# Substitutions in a nanobody against a bacterial bAvd-like protein

The nanobody covered a helical face of its target, a bacterial bAvd-like domain-containing protein. A hydrophobic patch of valine and leucine lay within this surface, with a cluster of glutamates at one end and an aspartate at the other. All structures and effects on binding described here were computed rather than measured, and they may be mistaken.

Target sequence: MAQAEHLPIYKASYDLCLYLEQVVQGFSRYHKYSLGADLRDGARRVLKLVVRANSRRDKAPVLLEIREEAEELKVVLRLCQDVKAFPNFNSFEHAIRQMTEIAKQNEGWLKSQRQDHGQSRRAMPEGPATPGVP

Starting nanobody: EVQLVESGGGLVQPGRSLTLSCAASGFTVSTHPMTWYRQAPGKQRELVAFIYRRITHYADSVKGRFTISRDNAKNSIYLQMNSLRPEDTALYYCAALPLGGSVLTGDADYWGQGTQVTVSS

Predicted starting complex, target first:
């Protein structure tokens, strides 16, 4: 299914995955296969959840899961910076900015999803079950 | 009314093992980054181990010897310390970090009182 690929959050998530593949290659051996693997896996989980959310009618549970994964990834990014796994501050700053943007888009998607579902349900007033051809 | 209570410290000979426990009340350990720190006399507090969800991390000085774990049912974290050395002598603290907080210093929302580990022959 190619429909997810048109979403801005899909592109942002995919770009973060590519970025972390490149940056983690520059991690020291102490970090590459531990914290580096955690970063790459976390970004991949976010991307997979974006695809899942696109395929679900009720997206809210998946979007809440994306929120949790984004929070976790920010924690791991901070840990990586604190232990100097990133080669320089700019590489950390870029990663945290990308993750923050994904989280922001996810919140917008969740808000839009709730408005659409709420609007659909509230558009059917408490009137007759068969509105008699409104 | 958040509390973190450490236990399991003591005096042991080099090469021996200890398990430290940290029981939490007033919050859920699985929802916070949890850490063990230690502070030897005259030294700055240093990170020993970190756990959050699927992720663990250890200071280089304890890698391979110490293991952090979490028991969600008991709302507790543990530090298994094997092959103890005199340089592991310190007051060990359990701490809970806010999400995005720095593990290095100063960002923990909650701290325990500490439990003393002394390694000497």
């Amino acid at each position: 299914m190619a429909q997810a690929e048109h979403l801005p959050i899909y592109k942002a998530s995919y770009d973060l995955c590519l970025y972390l593949e490149q940056v983690v290659q520059g991690f020291s051996r102490y970090h590459k296969y531990s914290l580096g693997a955690d970063l790459r896996d976390g970004a991949r989980r976010v991307l997979k959840l974006v695809v899942r959310a696109n395929s679900r009618r009720d997206k809210a549970p998946v979007l809440l899961e994306i929120r949790e994964e984004a929070e976790e990834l920010k924690v791991v990014l901070r840990l990586c910076q604190d232990v100097k796994a990133f080669p320089n501050f700019n590489s950390f700053e870029h990663a945290i900015r990308q993750m923050t943007e994904i989280a922001k888009q996810n919140e917008g998607w969740l808000k839009s999803q709730r408005q659409d579902h709420g609007q659909s349900r509230r558009a059917m007033p408490e009137g007759p079950a068969t509105p008699g051809v409104p | 009314e958040v509390q973190l209570v450490e236990s399991g410290g003591g005096l042991v000979q080099p090469g021996r093992s200890l398990t430290l426990s940290c029981a939490a009340s007033g919050f859920t350990v699985s929802t916070h980054p949890m850490t063990w720190y230690r502070q030897a006399p005259g030294k700055q507090r240093e990170l020993v181990a970190f756990i959050y969800r699927r992720i663990t991390h250890y200071a280089d000085s304890v890698k391979g010897r110490f293991t952090i774990s979490r028991d969600n049912a008991k709302n507790s974290i543990y530090l298994q310390m094997n092959s103890l050395r005199p340089e592991d002598t310190a007051l060990y603290y359990c701490a809970a970090l806010p999400l995005g907080g720095s593990v290095l210093t100063g960002d923990a929302d909650y701290w325990g009182q500490g439990t003393q580990v002394t390694v000497s022959s």

Residues are numbered sequentially along each chain, without an antibody numbering scheme. In the starting model, the binder's Pro33 in CDR1 and its Phe50, Tyr52, Ile55 and His57 in CDR2 lay over target Val75, Val76, Leu79 and Val83. Binder Arg53 and Arg54 faced the glutamates, while CDR3 ran from target Glu71 to Asp82.

Candidate 1. Leu104Lys, in CDR3, was predicted to be helpful and became the best design so far. Both the leucine and the lysine rested against target Asp82. Elsewhere, binder Arg53 exchanged its hydrogen bond to the backbone of target Glu68 for a salt bridge with that residue, and binder His57 reached target Leu35. A positive charge may suit the neighbourhood of an aspartate, but the lysine formed no salt bridge, so its own contacts did not explain the gain.

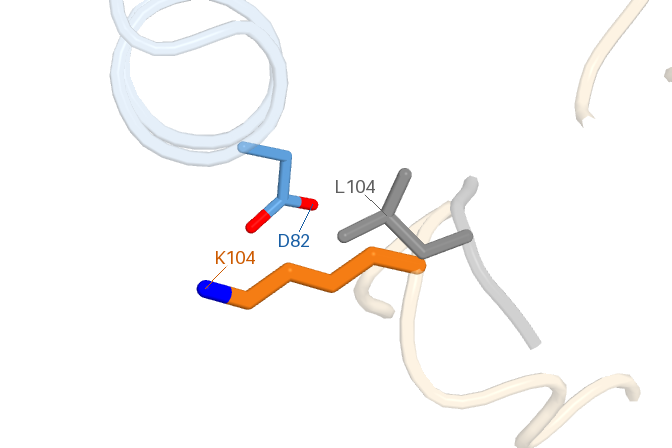
Leu104Lys beside target Asp82, with the old side chain in gray, the new one in orange and the target in blue. These views use one predicted model apiece and draw its polar contacts as dashes; a bond that most other predictions lack is treated as absent in the text.

Candidate 2. Lys104Val was predicted to be harmless, with no real gain either, and the lysine stayed. Valine touched target Asp82 much as lysine had. Since a small, uncharged side chain did about as well, a positive charge was apparently not required here.

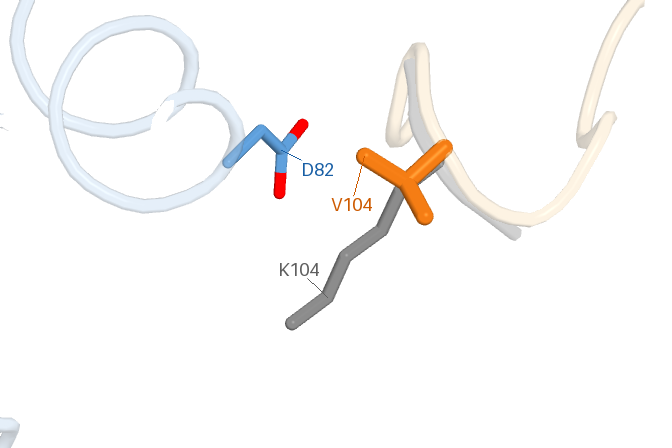
Lys104Val beside target Asp82.

Candidate 3. Tyr52Val + Leu99Tyr was predicted to be very harmful. Binder Tyr52 had lain across target Glu72 and Val75, and Leu99, in CDR3, against target Glu71. The variant could not be placed reliably on the target, leaving no new contacts to interpret. Removing a ring from CDR2, adding one to CDR3, or both could have been responsible.

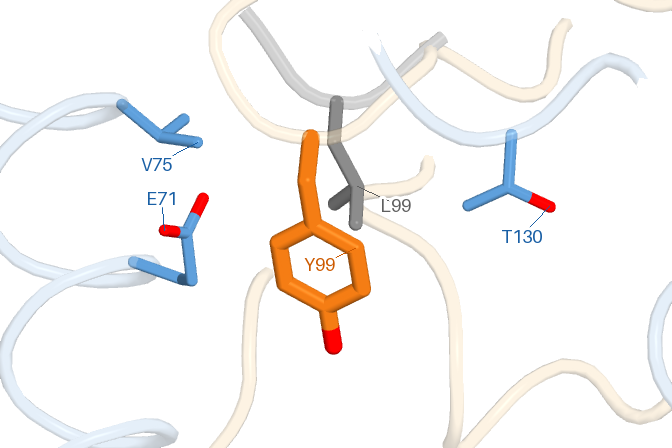
Leu99Tyr with target Glu71, Val75 and Thr130.

Candidate 4. For Leu99Met alone, the predicted effect was strongly harmful. Leucine had leaned on target Glu71, whereas the methionine variant had no dependable binding geometry. Methionine is similarly hydrophobic, though unbranched and more flexible, and the contacts did not reveal why so mild an exchange cost so much.

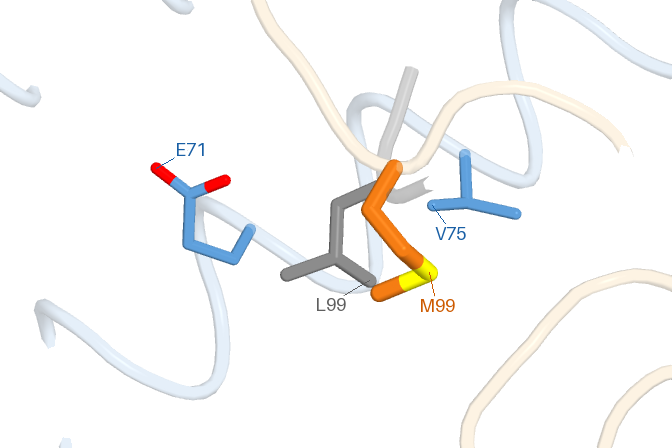
Leu99Met with target Glu71 and Val75.

Candidate 5. Arg54Glu + Val103Tyr was predicted to be severely harmful. Binder Arg54 had formed salt bridges with target Glu69 and Glu72, despite lying against the like-charged target Arg45. Binder Val103 had sat on target Leu79 and Asp82, hydrogen bonding to the latter through its backbone. No trustworthy arrangement emerged for the variant. A glutamate could have been repelled by the acidic cluster, and a tyrosine could have crowded the valine's site, but the two effects were not separated.

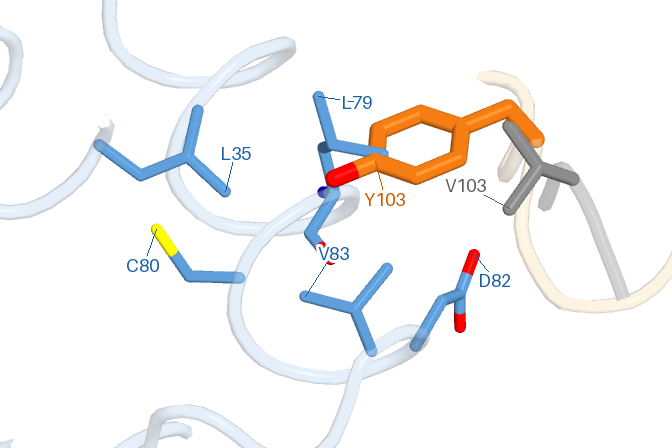
Val103Tyr, overlaid on the earlier design's pose, with target Leu35, Leu79, Cys80, Asp82 and Val83.

Candidate 6. Leu99Ser came out as harmful in the prediction. Where leucine had pressed against target Glu71, serine only grazed Glu71 and Val75. The binder's framework residue Asp60 also lost a hydrogen bond to target Tyr30. Serine was probably too short to maintain useful contact with the helix.

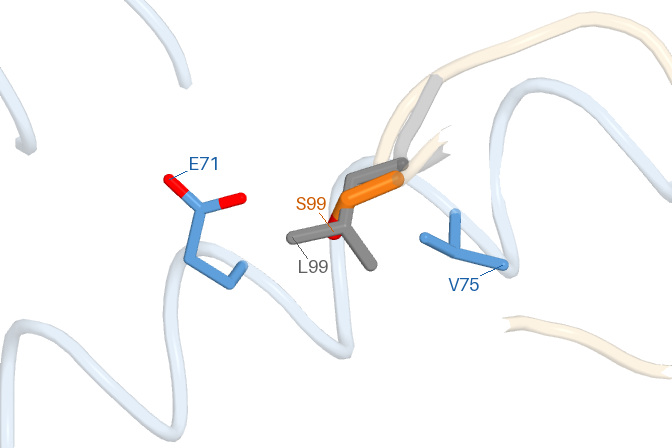
Leu99Ser with target Glu71 and Val75.

Candidate 7. Gly101Pro, in the middle of CDR3, was predicted to be very harmful. The glycine had only brushed target Arg78, yet its replacement left the nanobody without a well-defined position on the target. With so little contact to lose, loop shape was the likelier cause, since glycine permits backbone angles that other residues, especially proline, adopt poorly.

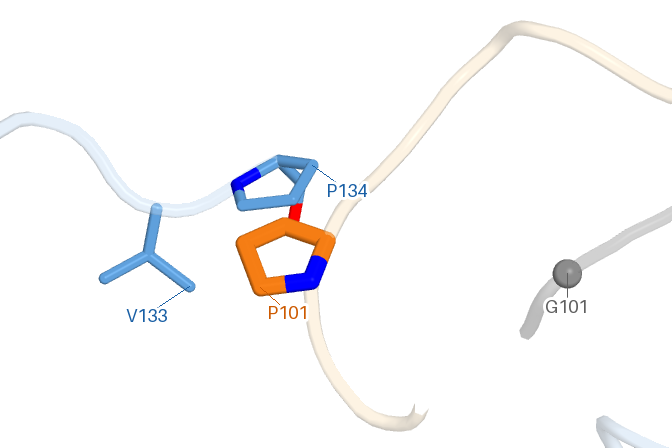
Gly101Pro, overlaid on the earlier design's pose, with target Val133 and Pro134.

Candidate 8. The prediction for Tyr58Leu, in CDR2, was a harmful one. The backbone hydrogen bond from this position to target Tyr30 survived, but other contacts shifted. Binder Phe50 left target Val75, and binder Tyr52 traded target Glu72 for Val76 and Leu79. Binder Arg53 lost its salt bridge to target Glu68, while Arg54 gained one to target Asp38. The tyrosine side chain may therefore have helped indirectly, by setting how CDR2 sat on the surface.

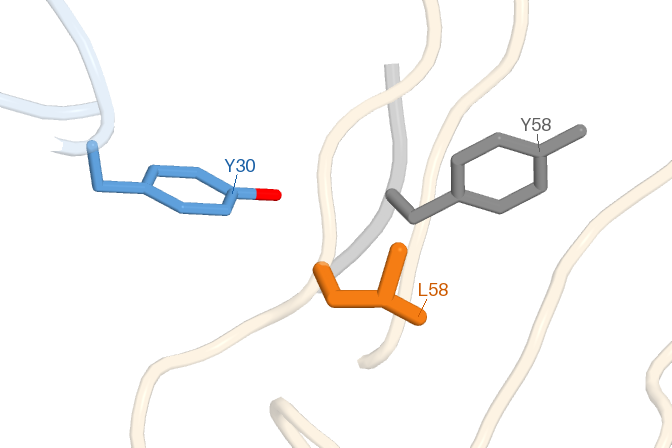
Tyr58Leu beside target Tyr30.

Candidate 9. Tyr52Phe was predicted to be helpful and joined Lys104 in the best design so far. The ring still covered target Glu72 and Val75. The gain came even though binder Arg53 lost a salt bridge with target Glu69 and binder Lys104 loosened against target Asp82. Plausibly the ring did the useful work, while the hydroxyl was costly to bury beside a hydrophobic patch.

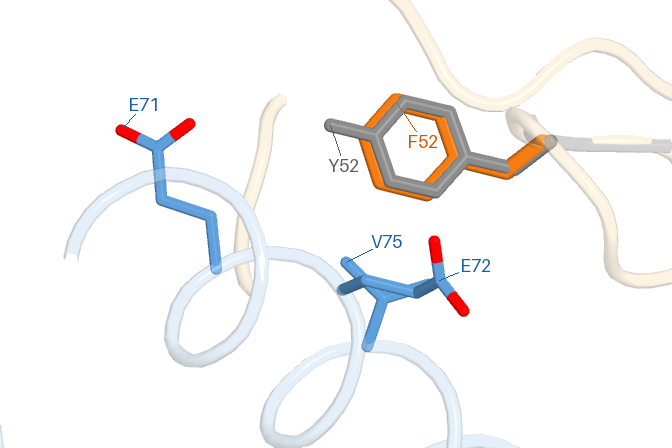
Tyr52Phe with target Glu71, Glu72 and Val75.

Candidate 10. Together, His57Tyr + Lys104Val were predicted to be helpful, and both were carried into the best design so far. Histidine had contacted target Leu35, Leu79 and Val83. The larger tyrosine kept these and extended to target Tyr30 and His31. Valine settled against target Asp82, which the lysine had by then only skimmed. The wider aromatic coverage was an attractive explanation, given that Lys104Val had been neutral earlier, but that was in a different background and His57Tyr was not tested alone.

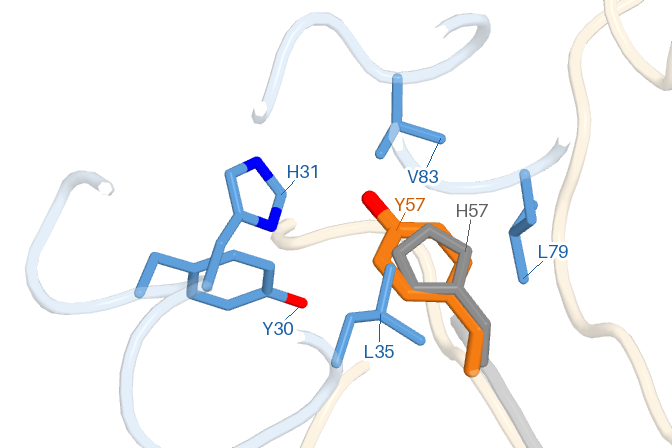
His57Tyr with target Tyr30, His31, Leu35, Leu79 and Val83.

Candidate 11. Phe52Leu + Leu99Arg had a strongly harmful predicted effect. Leucine at binder position 52 still met target Glu72 and Val75, while arginine at 99 replaced firm contact with target Glu71 by a glancing approach to Glu71 and Val75. Binder Arg53 lost its hydrogen bond to the backbone of target Glu68, and binder Arg54 and Ile55 no longer packed against target Glu72. CDR2 seemed to have loosened, though this pair by itself could not show which substitution was responsible.

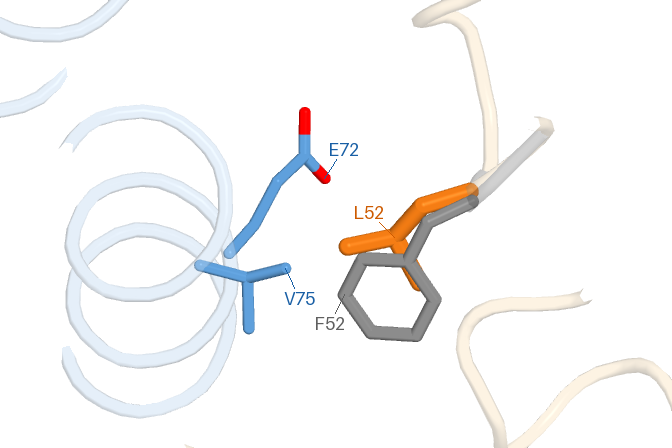
Phe52Leu with target Glu72 and Val75.

Candidate 12. On its own, Leu99Arg was predicted to be harmless, but it brought no advantage and was not kept. The side chain lay on target Val75 instead of Glu71, and binder Arg53 again lost its hydrogen bond to target Glu68. Arginine's long aliphatic stem may have stood in for leucine, although the methionine result showed that a long hydrophobic chain was no guarantee. This pointed to Phe52Leu as the source of the preceding loss.

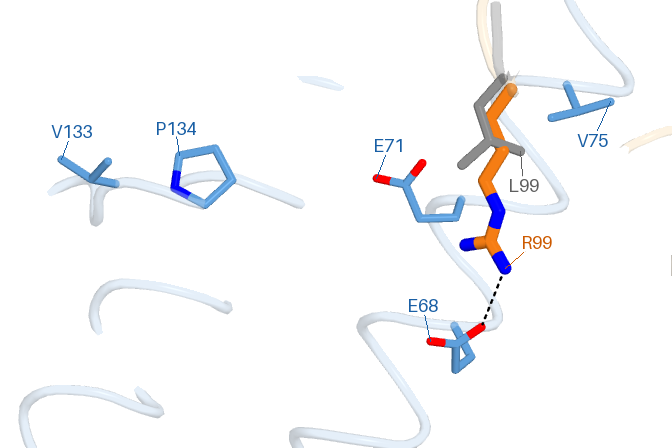
Leu99Arg with target Glu68, Glu71, Val75, Val133 and Pro134.

Candidate 13. Leu99Phe + Ser102Arg, both in CDR3, was predicted to be harmful. Phenylalanine contacted target Val75 rather than Glu71, and arginine hardly reached target Asp82, to which serine had hydrogen bonded. Binder Val104 gained a backbone hydrogen bond to Asp82 and contact with target Val83, but binder Phe50 and Val103 lost their packing on target Val75 and Asp82, respectively. A short, well-placed hydroxyl may have served the aspartate better than a long positive side chain, or the new ring may have displaced Phe50.

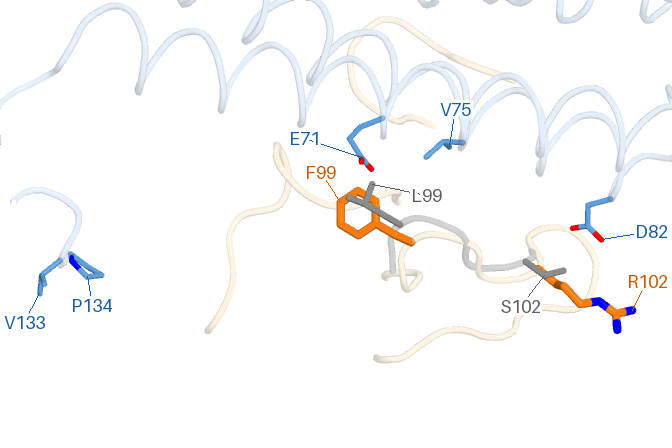
Leu99Phe + Ser102Arg with target Glu71, Val75, Asp82, Val133 and Pro134.

Candidate 14. In CDR2, Arg54Lys + Thr56Ser was predicted to be harmful. Lysine preserved the salt bridges to target Glu69 and Glu72 and remained near the positive charge of target Arg45, but no longer packed against that residue. Serine gave up threonine's faint contact with target Leu35. Arginine's flat guanidinium group may offer packing that lysine cannot, or the branched threonine may have steadied the loop. Either way, conserving charge and polarity was not enough.

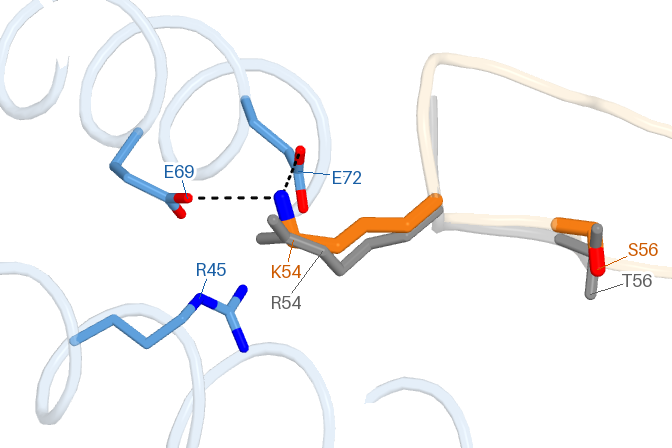
Arg54Lys + Thr56Ser with target Arg45, Glu69 and Glu72.

Candidate 15. Phe52Leu by itself was predicted to be very harmful. Leucine touched target Glu72 and Val75 as the ring had, but binder Arg53 lost its hydrogen bond to target Glu68, and binder Arg54 its packing on target Glu72. That hydrogen bond had also disappeared harmlessly in candidate 12, so it was unlikely to be the main cause. More probably, a broad, flat ring filled this site and supported its neighbours in a way leucine could not.

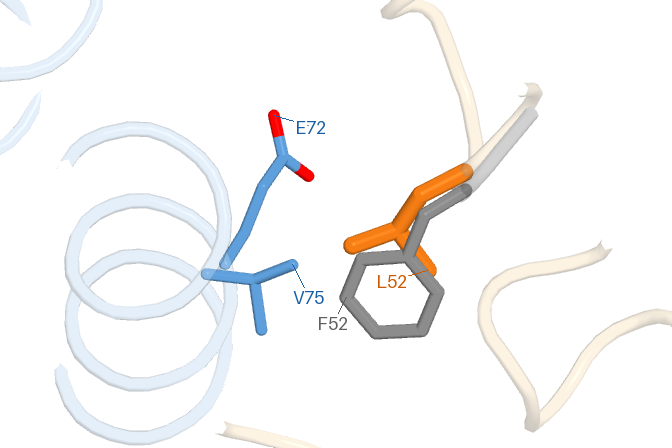
Phe52Leu beside target Glu72 and Val75.

Candidate 16. Gly101Tyr was strongly harmful by prediction. Like the glycine, the tyrosine made only marginal contact with target Arg78 and Asp82, and binder Gly100 even gained a backbone hydrogen bond to Arg78. The contacts did not account for the loss. Taken with the proline result, it suggested that CDR3 relied on glycine's flexibility or small size here.

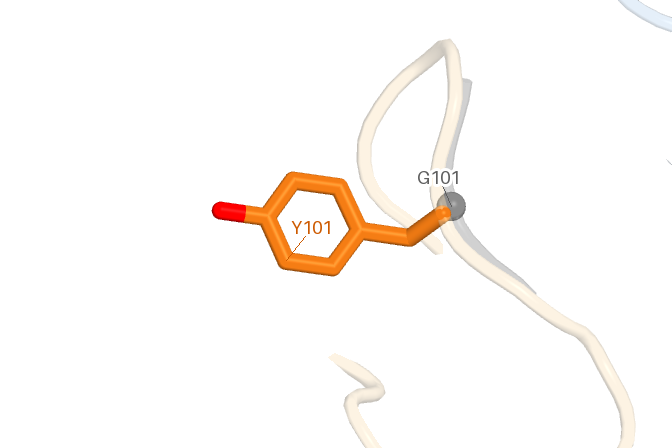
Gly101Tyr in the binder, with no target residue near enough to be drawn.

The best design overall was candidate 10, which differed from the start by Tyr52Phe + His57Tyr + Leu104Val. It was predicted to be far better than the starting nanobody, and its interface was modelled with confidence.

Final nanobody: EVQLVESGGGLVQPGRSLTLSCAASGFTVSTHPMTWYRQAPGKQRELVAFIFRRITYYADSVKGRFTISRDNAKNSIYLQMNSLRPEDTALYYCAALPLGGSVVTGDADYWGQGTQVTVSS

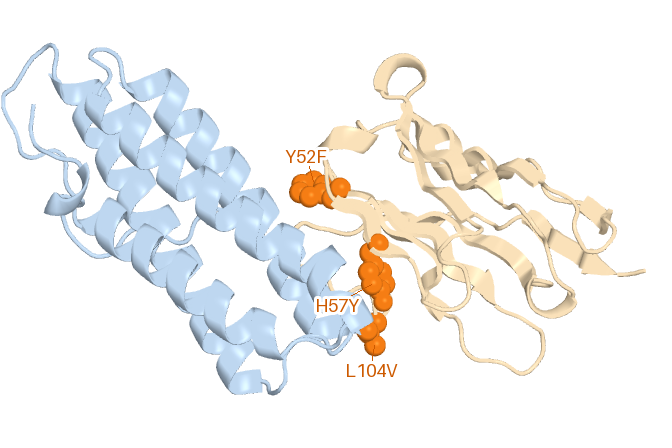
The final complex, with the target in pale blue, the binder in pale orange and the side chains that differ from the start as orange spheres.

Against this target, the predictions favored an aromatic CDR2 over the hydrophobic patch, with binder Phe50 on target Val75 and Leu79 and binder Phe52 on target Glu72 and Val75. At position 52, phenylalanine did better than tyrosine and far better than leucine. Binder Tyr57, adopted together with Val104, extended the coverage to target Tyr30 and His31. The acidic cluster was met by binder Arg53 and Arg54, while target Asp82 was held by the hydroxyl of binder Ser102, the backbone of Val103 and the packing of Val103 and Val104. Lysine served about as well as valine at 104 when the two were compared directly.

The predictions also favored keeping binder Gly101 and Tyr58, whose contributions appeared to be indirect, and Leu99, where arginine was the only tolerated replacement among those tried. They argued against removing the ring at 52 and, less certainly because the substitutions came in pairs, against replacing Arg54 or putting bulky side chains at 102 and 103.